Side-chain replacements in a minibinder for a Nudix hydrolase domain-containing protein

Target sequence: MITFEKDHNKFNFRVAGIAIHNNRILLHTTEKDNFWNLPGGRVEFNESTDQTIIREIKEELNIEAHMNKLLFVNEDFFDYEDKHYHEIGFYYLIDFPDGHEVIEKDGEFKGIEDNGRLIFRWFSLDELRDLNVYPEILKTELIKWKDQDKIQHFIVHQ

Starting binder sequence: HREYTPEEREYYEQIGRIIRLLYNAYQYYGPPDGDDEEEEPQFRQFLRNLPENLRANYERYVRERQ

Modelled complex:
């Protein structure tokens, strides 16, 4: 796992998946968190970043997702659990299999990892504006996702 | 020698920034937690291969837009 820590400073390298179906994006949270974010995980030393997101989705949801493209790279500075994070995130557009039951779920549902610790929900893209969601660039940058023809790099101080 | 398109150049500049960021984090924090002897060679190999995995995704992106 590519992560570093010294004192109260932590550096992470993670991948995340952006699944958009029926104009809705899949996000998750936990019972202790007061925010929603993208499914994903930390990059492993021996695994390419595109393989990492496919594996993480399989582990979290038991879904064979397909990688579509890398949408953006984000550097994020945020505080969480008394640590100062600096996080690099690779954000991949991913596709779930056509007709998969997960696509039509309404409301909250549990993933399969860690005894259902992750709570998932579909949100319309319009809902993101008023949602406590990270990274916050999702609120503004996903509107153009269909027309995006370049990988974009953002630096965010939260 | 071949010339990169503006899009290819921007991609490689982003790769360079990512590699420098990861290398600077390694220098500041030291080796990743865990088995330092095994993880340090794997981390260096990951950094050397990073452009390739990003290139493969970029090539797929371009192909799907054609």
């Amino acid at each position: 796992m590519i992560t570093f820590e010294k004192d109260h400073n932590k550096f992470n390298f993670r991948v995340a998946g952006i699944a958009i179906h029926n104009n809705r994006i899949l996000l998750h949270t936990t019972e202790k968190d007061n925010f929603w974010n993208l499914p994903g995980g930390r990059v492993e030393f021996n695994e390419s970043t595109d393989q990492t997101i496919i594996r993480e989705i399989k582990e979290e949801l038991n879904i064979e997702a397909h990688m579509n493209k890398l949408l953006f790279v984000n550097e994020d500075f945020f505080d969480y659990e008394d640590k100062h994070y600096h996080e690099i995130g690779f954000y991949y557009l991913i596709d779930f299999p056509d007709g998969h039951e997960v696509i039509e779920k309404d409301g909250e549902f549990k993933g399969i990892e860690d005894n259902g610790r992750l709570i998932f929900r579909w949100f319309s893209l319009d809902e993101l504006r008023d949602l406590n969601v990270y990274p916050e660039i999702l609120k503004t940058e996903l509107i153009k996702w269909k027309d995006q023809d370049k990988i974009q790099h953002f630096i965010v101080h939260q | 020698h071949r010339e990169y398109t503006p899009e290819e150049r921007e991609y490689y500049e982003q790769i360079g920034r990512i590699i420098r960021l990861l290398y600077n984090a390694y220098q500041y924090y030291g080796p990743p937690d865990g088995d330092d002897e095994e993880e340090e060679p794997q981390f260096r190999q990951f950094l050397r291969n990073l452009p390739e995995n990003l290139r493969a995704n970029y090539e797929r992106y371009v192909r799907e837009r054609q």

All structures here were predicted, and every verdict on binding came from evaluating their interfaces by computation, not from measurement.

The first mutant, Q42->E, was predicted to impair binding. It put a negative charge on the binder's second helix, but neither version could be placed reliably on the target, so contacts offered no explanation. The starting design remained the parent sequence.

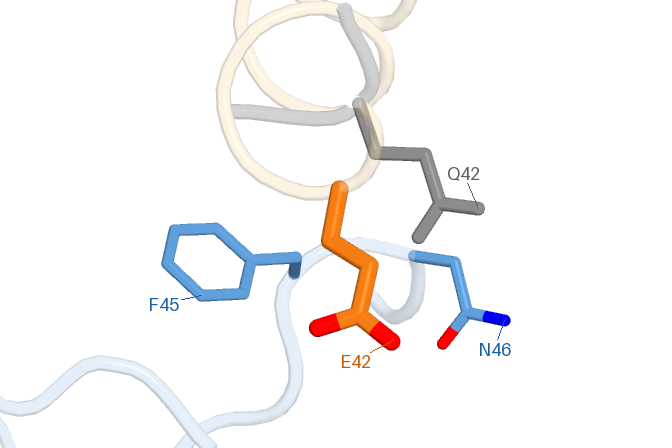
Q42->E beside target F45 and N46, with the old side chain in gray, the new one in orange and target residues in blue. Dashes in these pictures mark polar contacts in a single prediction; some don't hold up in repeat predictions, and the text doesn't count them.

For G30->N + E39->R, the predicted effect was negative. A flexible loop glycine gained a side chain and a charge on the second helix was reversed. The binder's placement stayed uncertain, leaving the cause unknown.

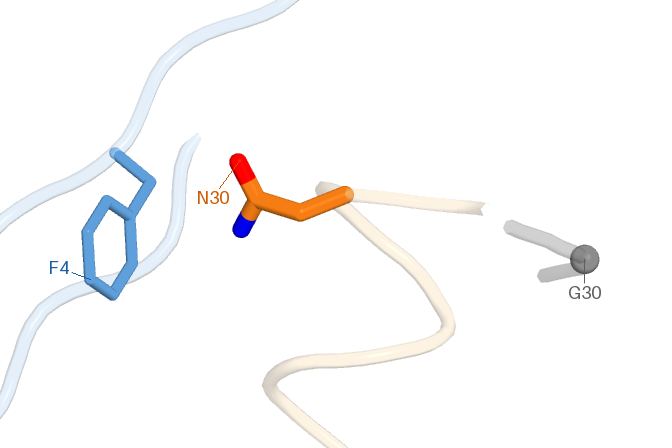
G30->N near target F4, with the old binder laid onto the new pose.

P31->I + R65->N was predicted to destabilize the complex. It removed a rigid loop proline and a positive charge near the binder's C-terminus, again without yielding a dependable model to interpret.

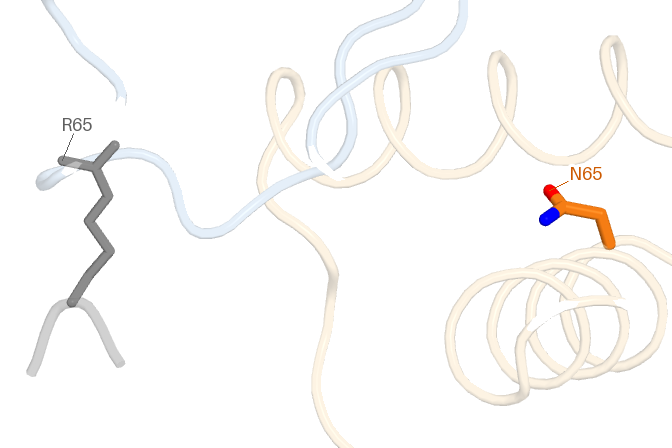
R65->N, with the old binder laid onto the new pose and no target residue near enough to draw.

N53->R was predicted to improve binding and was carried into the parent sequence. The binder now had a well-defined position, with the arginine on its second helix lying against target S48 and forming a salt bridge with D50. Arginine offers reach and a positive charge that asparagine lacks, which probably helped anchor the helix.

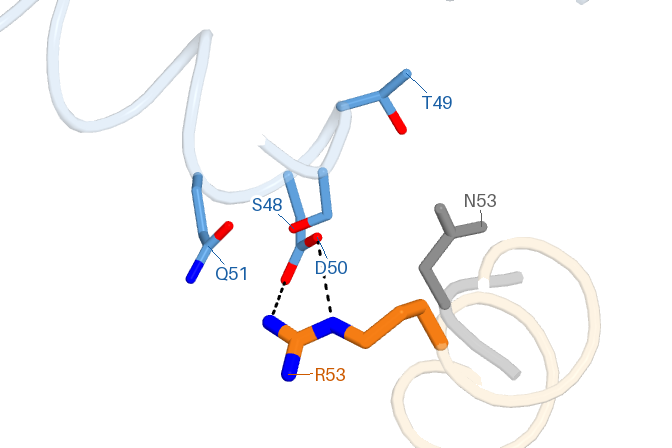
N53->R with target S48, T49, D50 and Q51.

Next, L54->F had a strongly negative predicted effect. The leucine, on the second helix, had only grazed target L70 and Y92, yet phenylalanine left the binder without a reliable position. Light contact need not mean spare room, and the rigid ring may not have fitted.

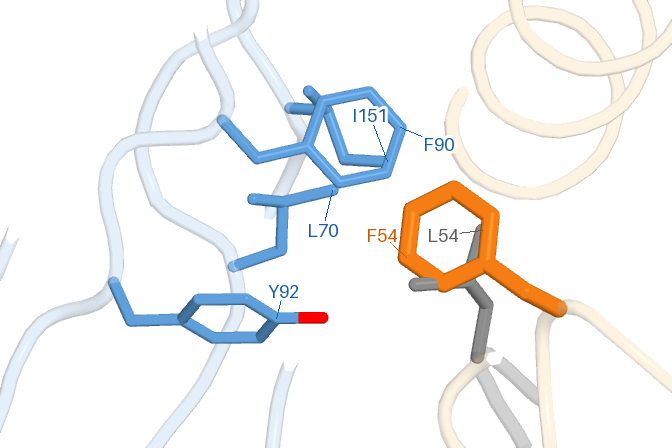
L54->F laid onto the earlier pose, among target L70, F90, Y92 and I151.

Q14->D + E39->D was predicted to impair binding severely. Binder Q14, on the first helix, had no consistent target partner, while E39 had rested on target F45. The mutant's placement became uncertain. Aspartate is short and forms helices poorly, which could have mattered at either site.

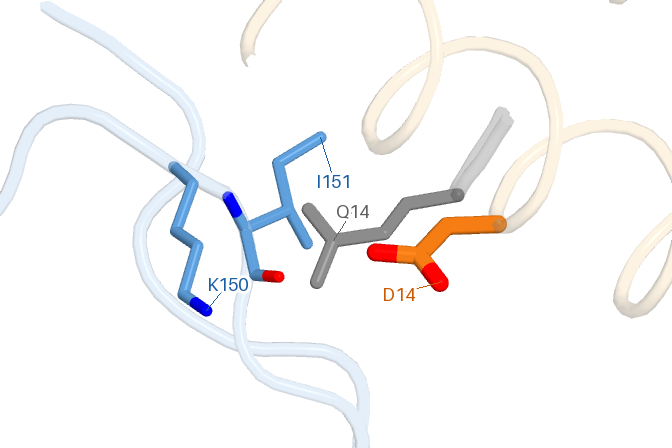
Q14->D near target K150 and I151.

A large predicted destabilization of the complex followed L22->Y + F46->K. Binder L22 had sat against target F11, F13 and I88, and binder F46 against I2, F13, V43 and F45. Adding a bulky polar ring or a charge to this hydrophobic surface could explain why the model no longer settled on an arrangement.

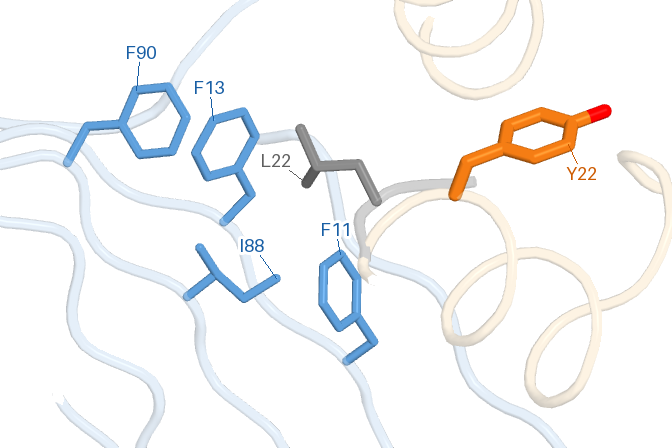
L22->Y laid onto the earlier pose, facing target F11, F13, I88 and F90.

With Y28->S + L50->F, the predicted effect was also strongly negative, and the binder's position became unclear. Its Y28 had merely brushed target K6 and N9, whereas its L50 had packed against target F90. Crowding there was plausible, although the loss of the tyrosine could not be excluded.

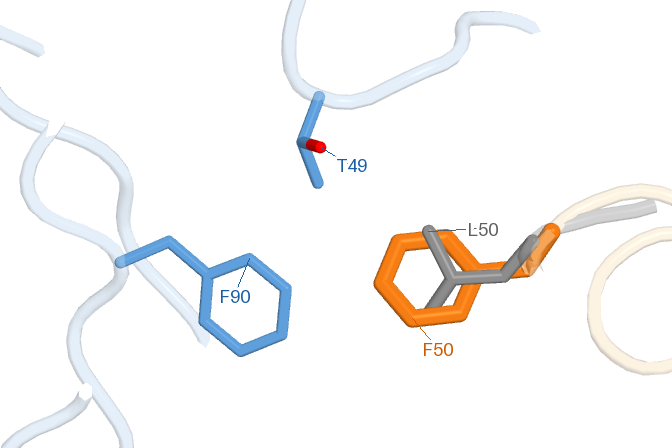
L50->F with target T49 and F90.

Y29->T + L50->F was predicted to impair binding greatly and gave no trustworthy arrangement. Binder Y29, at the end of the first helix, had covered target F4, N9, F11 and H86, a span too wide for threonine. L50->F had now appeared in two poor mutants, but never alone.

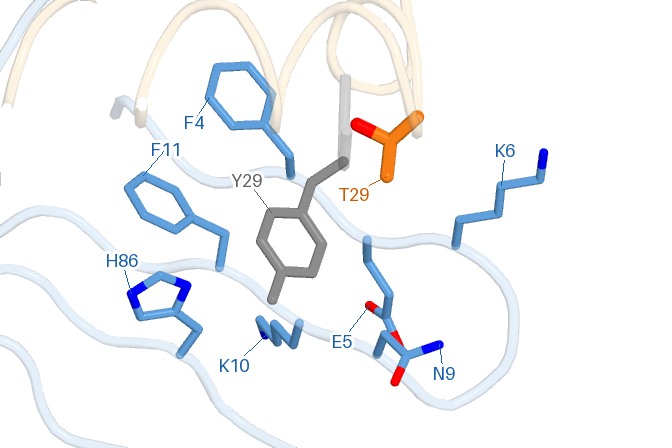
Y29->T with target F4, E5, K6, N9, K10, F11 and H86.

The single replacement N57->R was predicted to destabilize the complex sharply. The asparagine, a turn beyond binder R53, had touched target M67, and with arginine the docking became unreliable. A long side chain may have crowded the site or repelled R53, though the contacts did not establish this.

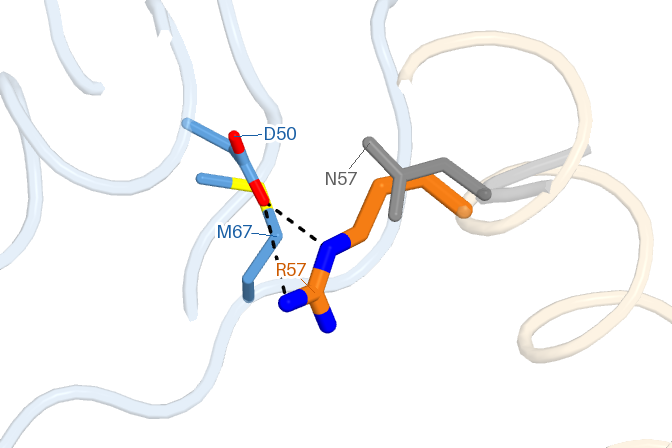
N57->R near target D50 and M67.

For Y29->W, the predicted effect was negative. Tryptophan kept the contacts with target N9, F11 and H86 and hydrogen-bonded to H86, but lost target F4, which binder P31 now touched. Binder E64 also gained a hydrogen bond. The larger ring perhaps fitted less well, and new hydrogen bonds did not guarantee a gain.

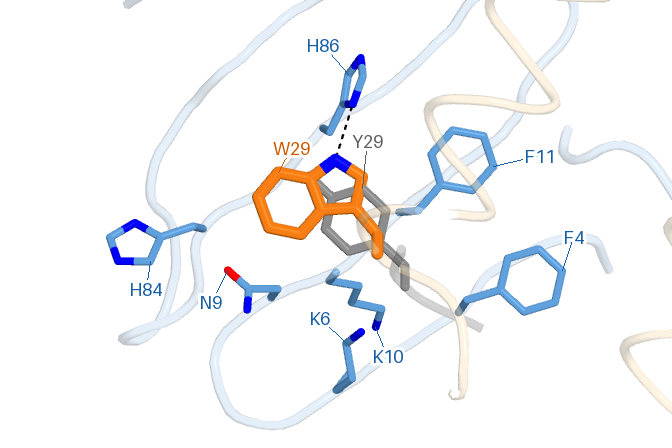
Y29->W with target F4, K6, N9, K10, F11, H84 and H86.

L22->I + E39->D was predicted to impair binding. Binder I22 kept target F13 and reached F90 but lost F11 and I88, suggesting that isoleucine's branching suited the site less well. Binder D39 still touched target F45. Since this mutant stayed docked, Q14->D became the likelier cause of the earlier severe loss.

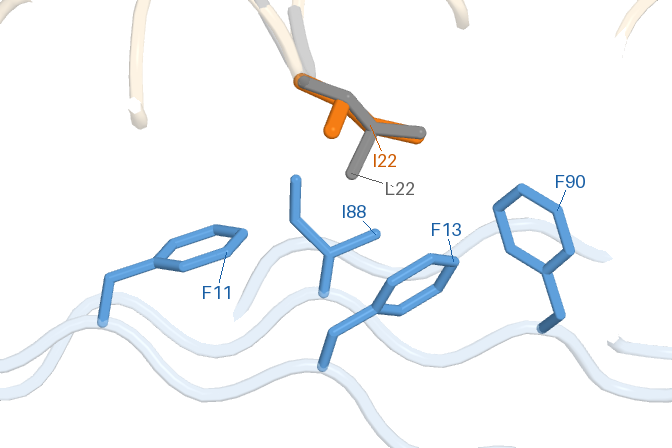
L22->I with target F11, F13, I88 and F90.

The predicted effect of E39->L + F46->Y was positive, and both replacements entered the parent sequence. Binder L39 packed against target F4 as well as F45, offering these rings a hydrocarbon in place of a charge. Binder Y46 kept the phenylalanine's contacts and added hydrogen bonds to the backbone of target E47 and T49, as suits a hydroxyl at the edge of a hydrophobic patch. Binder N57 also came to touch target D50. Either replacement, or both, could have supplied the gain.

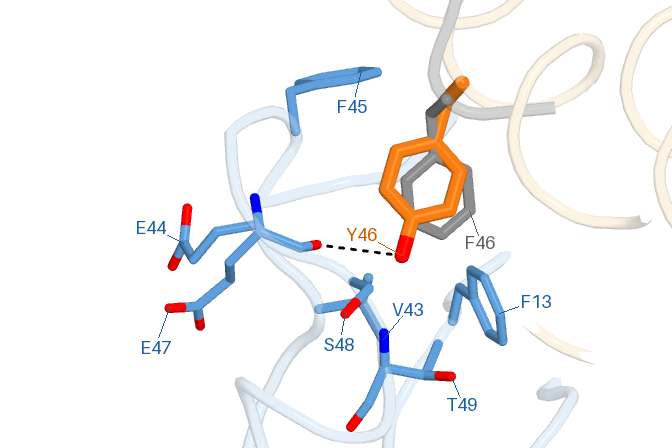
F46->Y with target F13, V43, E44, F45, E47, S48 and T49.

A25->Q + Q42->E was predicted to destabilize the complex greatly. Binder A25, on the first helix, had contacted target F11, and binder Q42 had lain on target F45. The mutant could not be placed reliably. A larger residue at 25 or a charge against F45 might have been responsible, and Q42->E had already fared poorly alone.

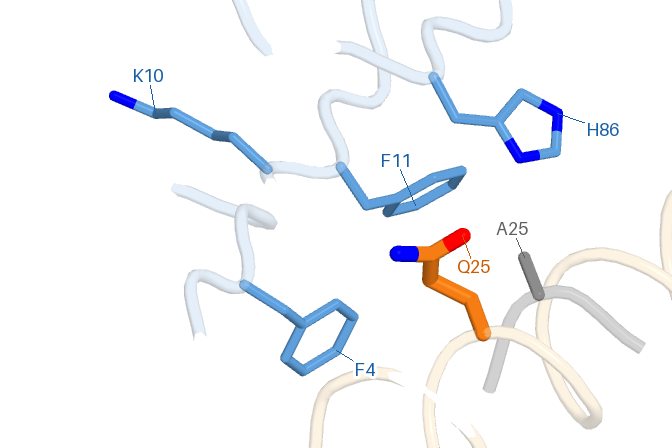
A25->Q near target F4, K10, F11 and H86.

L21->I + L54->F had a strongly negative predicted effect and left the docking uncertain. Binder L21 had packed against target E75 and I88, and binder L54 by now against F90. Because L54->F alone had caused a large predicted loss, this mutant revealed little about isoleucine at 21.

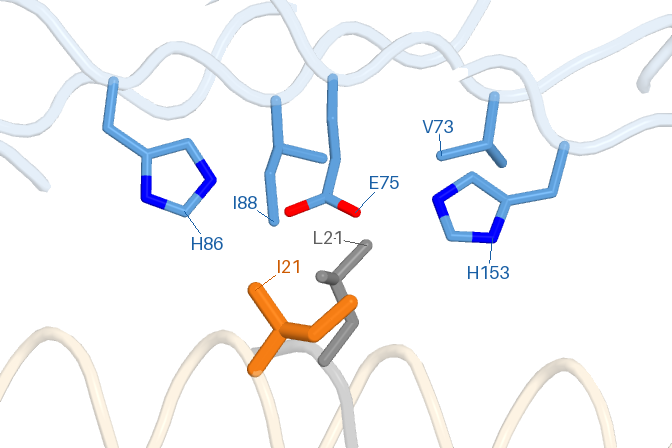
L21->I with target V73, E75, H86, I88 and H153.

Y29->F + R53->Y was predicted to impair binding severely, although the binder stayed docked. Its F29 kept the tyrosine's contacts and added target K10. Its Y53 still touched target S48 but lost the hydrogen bond to it and the salt bridge with D50. Elsewhere, binder L21 gained target H153, and binder Y46 traded packing on I2 for T49. Losing arginine's polar contacts seemed the likelier cause, but neither replacement was isolated.

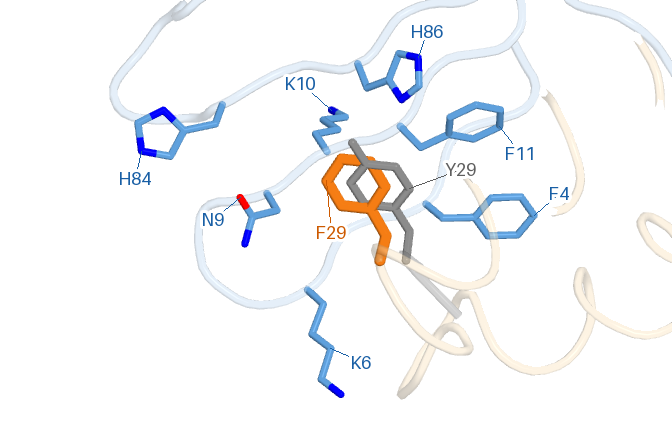
Y29->F with target F4, K6, N9, K10, F11, H84 and H86.

A25->Q + P32->S was predicted to stabilize the complex, and both replacements were kept. Binder Q25 retained target F11, reached I88 and hydrogen-bonded to H86, while binder Y29 gained backbone-to-backbone hydrogen bonds with target E5 and K6. Loop position 32 had no consistent target contact before or after, though removing proline may have let the nearby backbone adjust. The credit could not be divided, but glutamine could evidently fit at 25, which pointed to Q42->E in the earlier pairing.

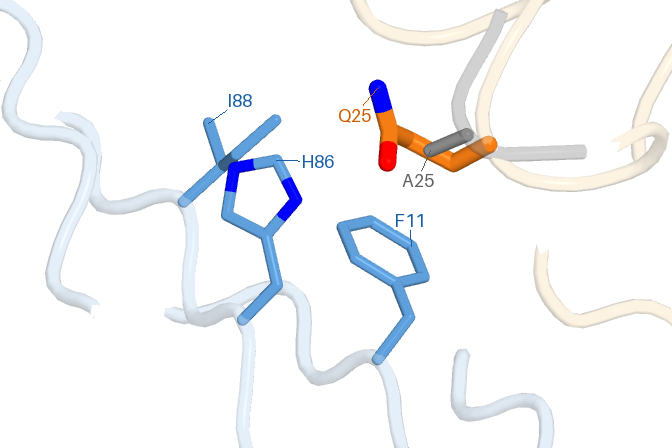
A25->Q with target F11, H86 and I88.

This mutant was the best overall, with a confidently modelled interface and far better predicted binding than the start. It carried A25->Q + P32->S + E39->L + F46->Y + N53->R.

Final binder sequence: HREYTPEEREYYEQIGRIIRLLYNQYQYYGPSDGDDEELEPQFRQYLRNLPERLRANYERYVRERQ

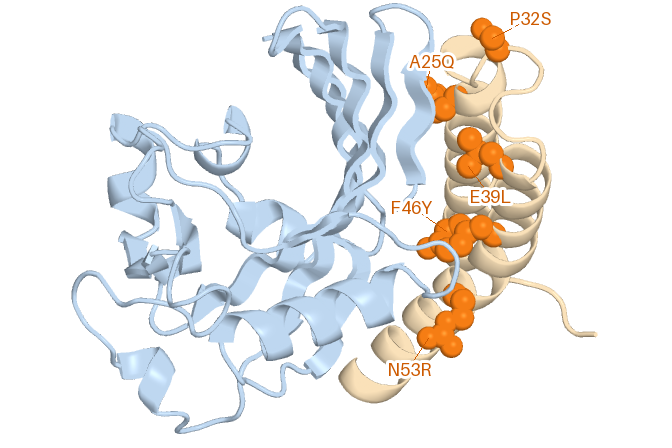
The final complex, with the target in pale blue, the binder in pale orange and side chains that differ from the start as orange spheres.

Taken together, the predictions favored hydrophobic packing bordered by well-placed polar groups. On the binder's first helix, I18, L21 and L22 covered target V73, F13, I88 and F90, while glutamine at 25 and tyrosine at 29 packed on target F11 and hydrogen-bonded to H86. On the second, L39, F43 and Y46 covered the patch around target I2, F4 and F45, with tyrosine at 46 also bonding to the target backbone, and leucines at 50 and 54 met F90. Arginine at 53, paired with target D50, was the only replacement to give a predicted gain by itself. Untested salt bridges from binder E10 and R65 to target K150 and D149 lay at the rim.

The predictions disfavored phenylalanine at binder position 54, arginine at 57, tryptophan at 29 and glutamate at 42. With less certainty, since these came only in pairs, they argued against aspartate at 14, tyrosine or isoleucine at 22, threonine at 29, lysine at 46, phenylalanine at 50 and tyrosine at 53.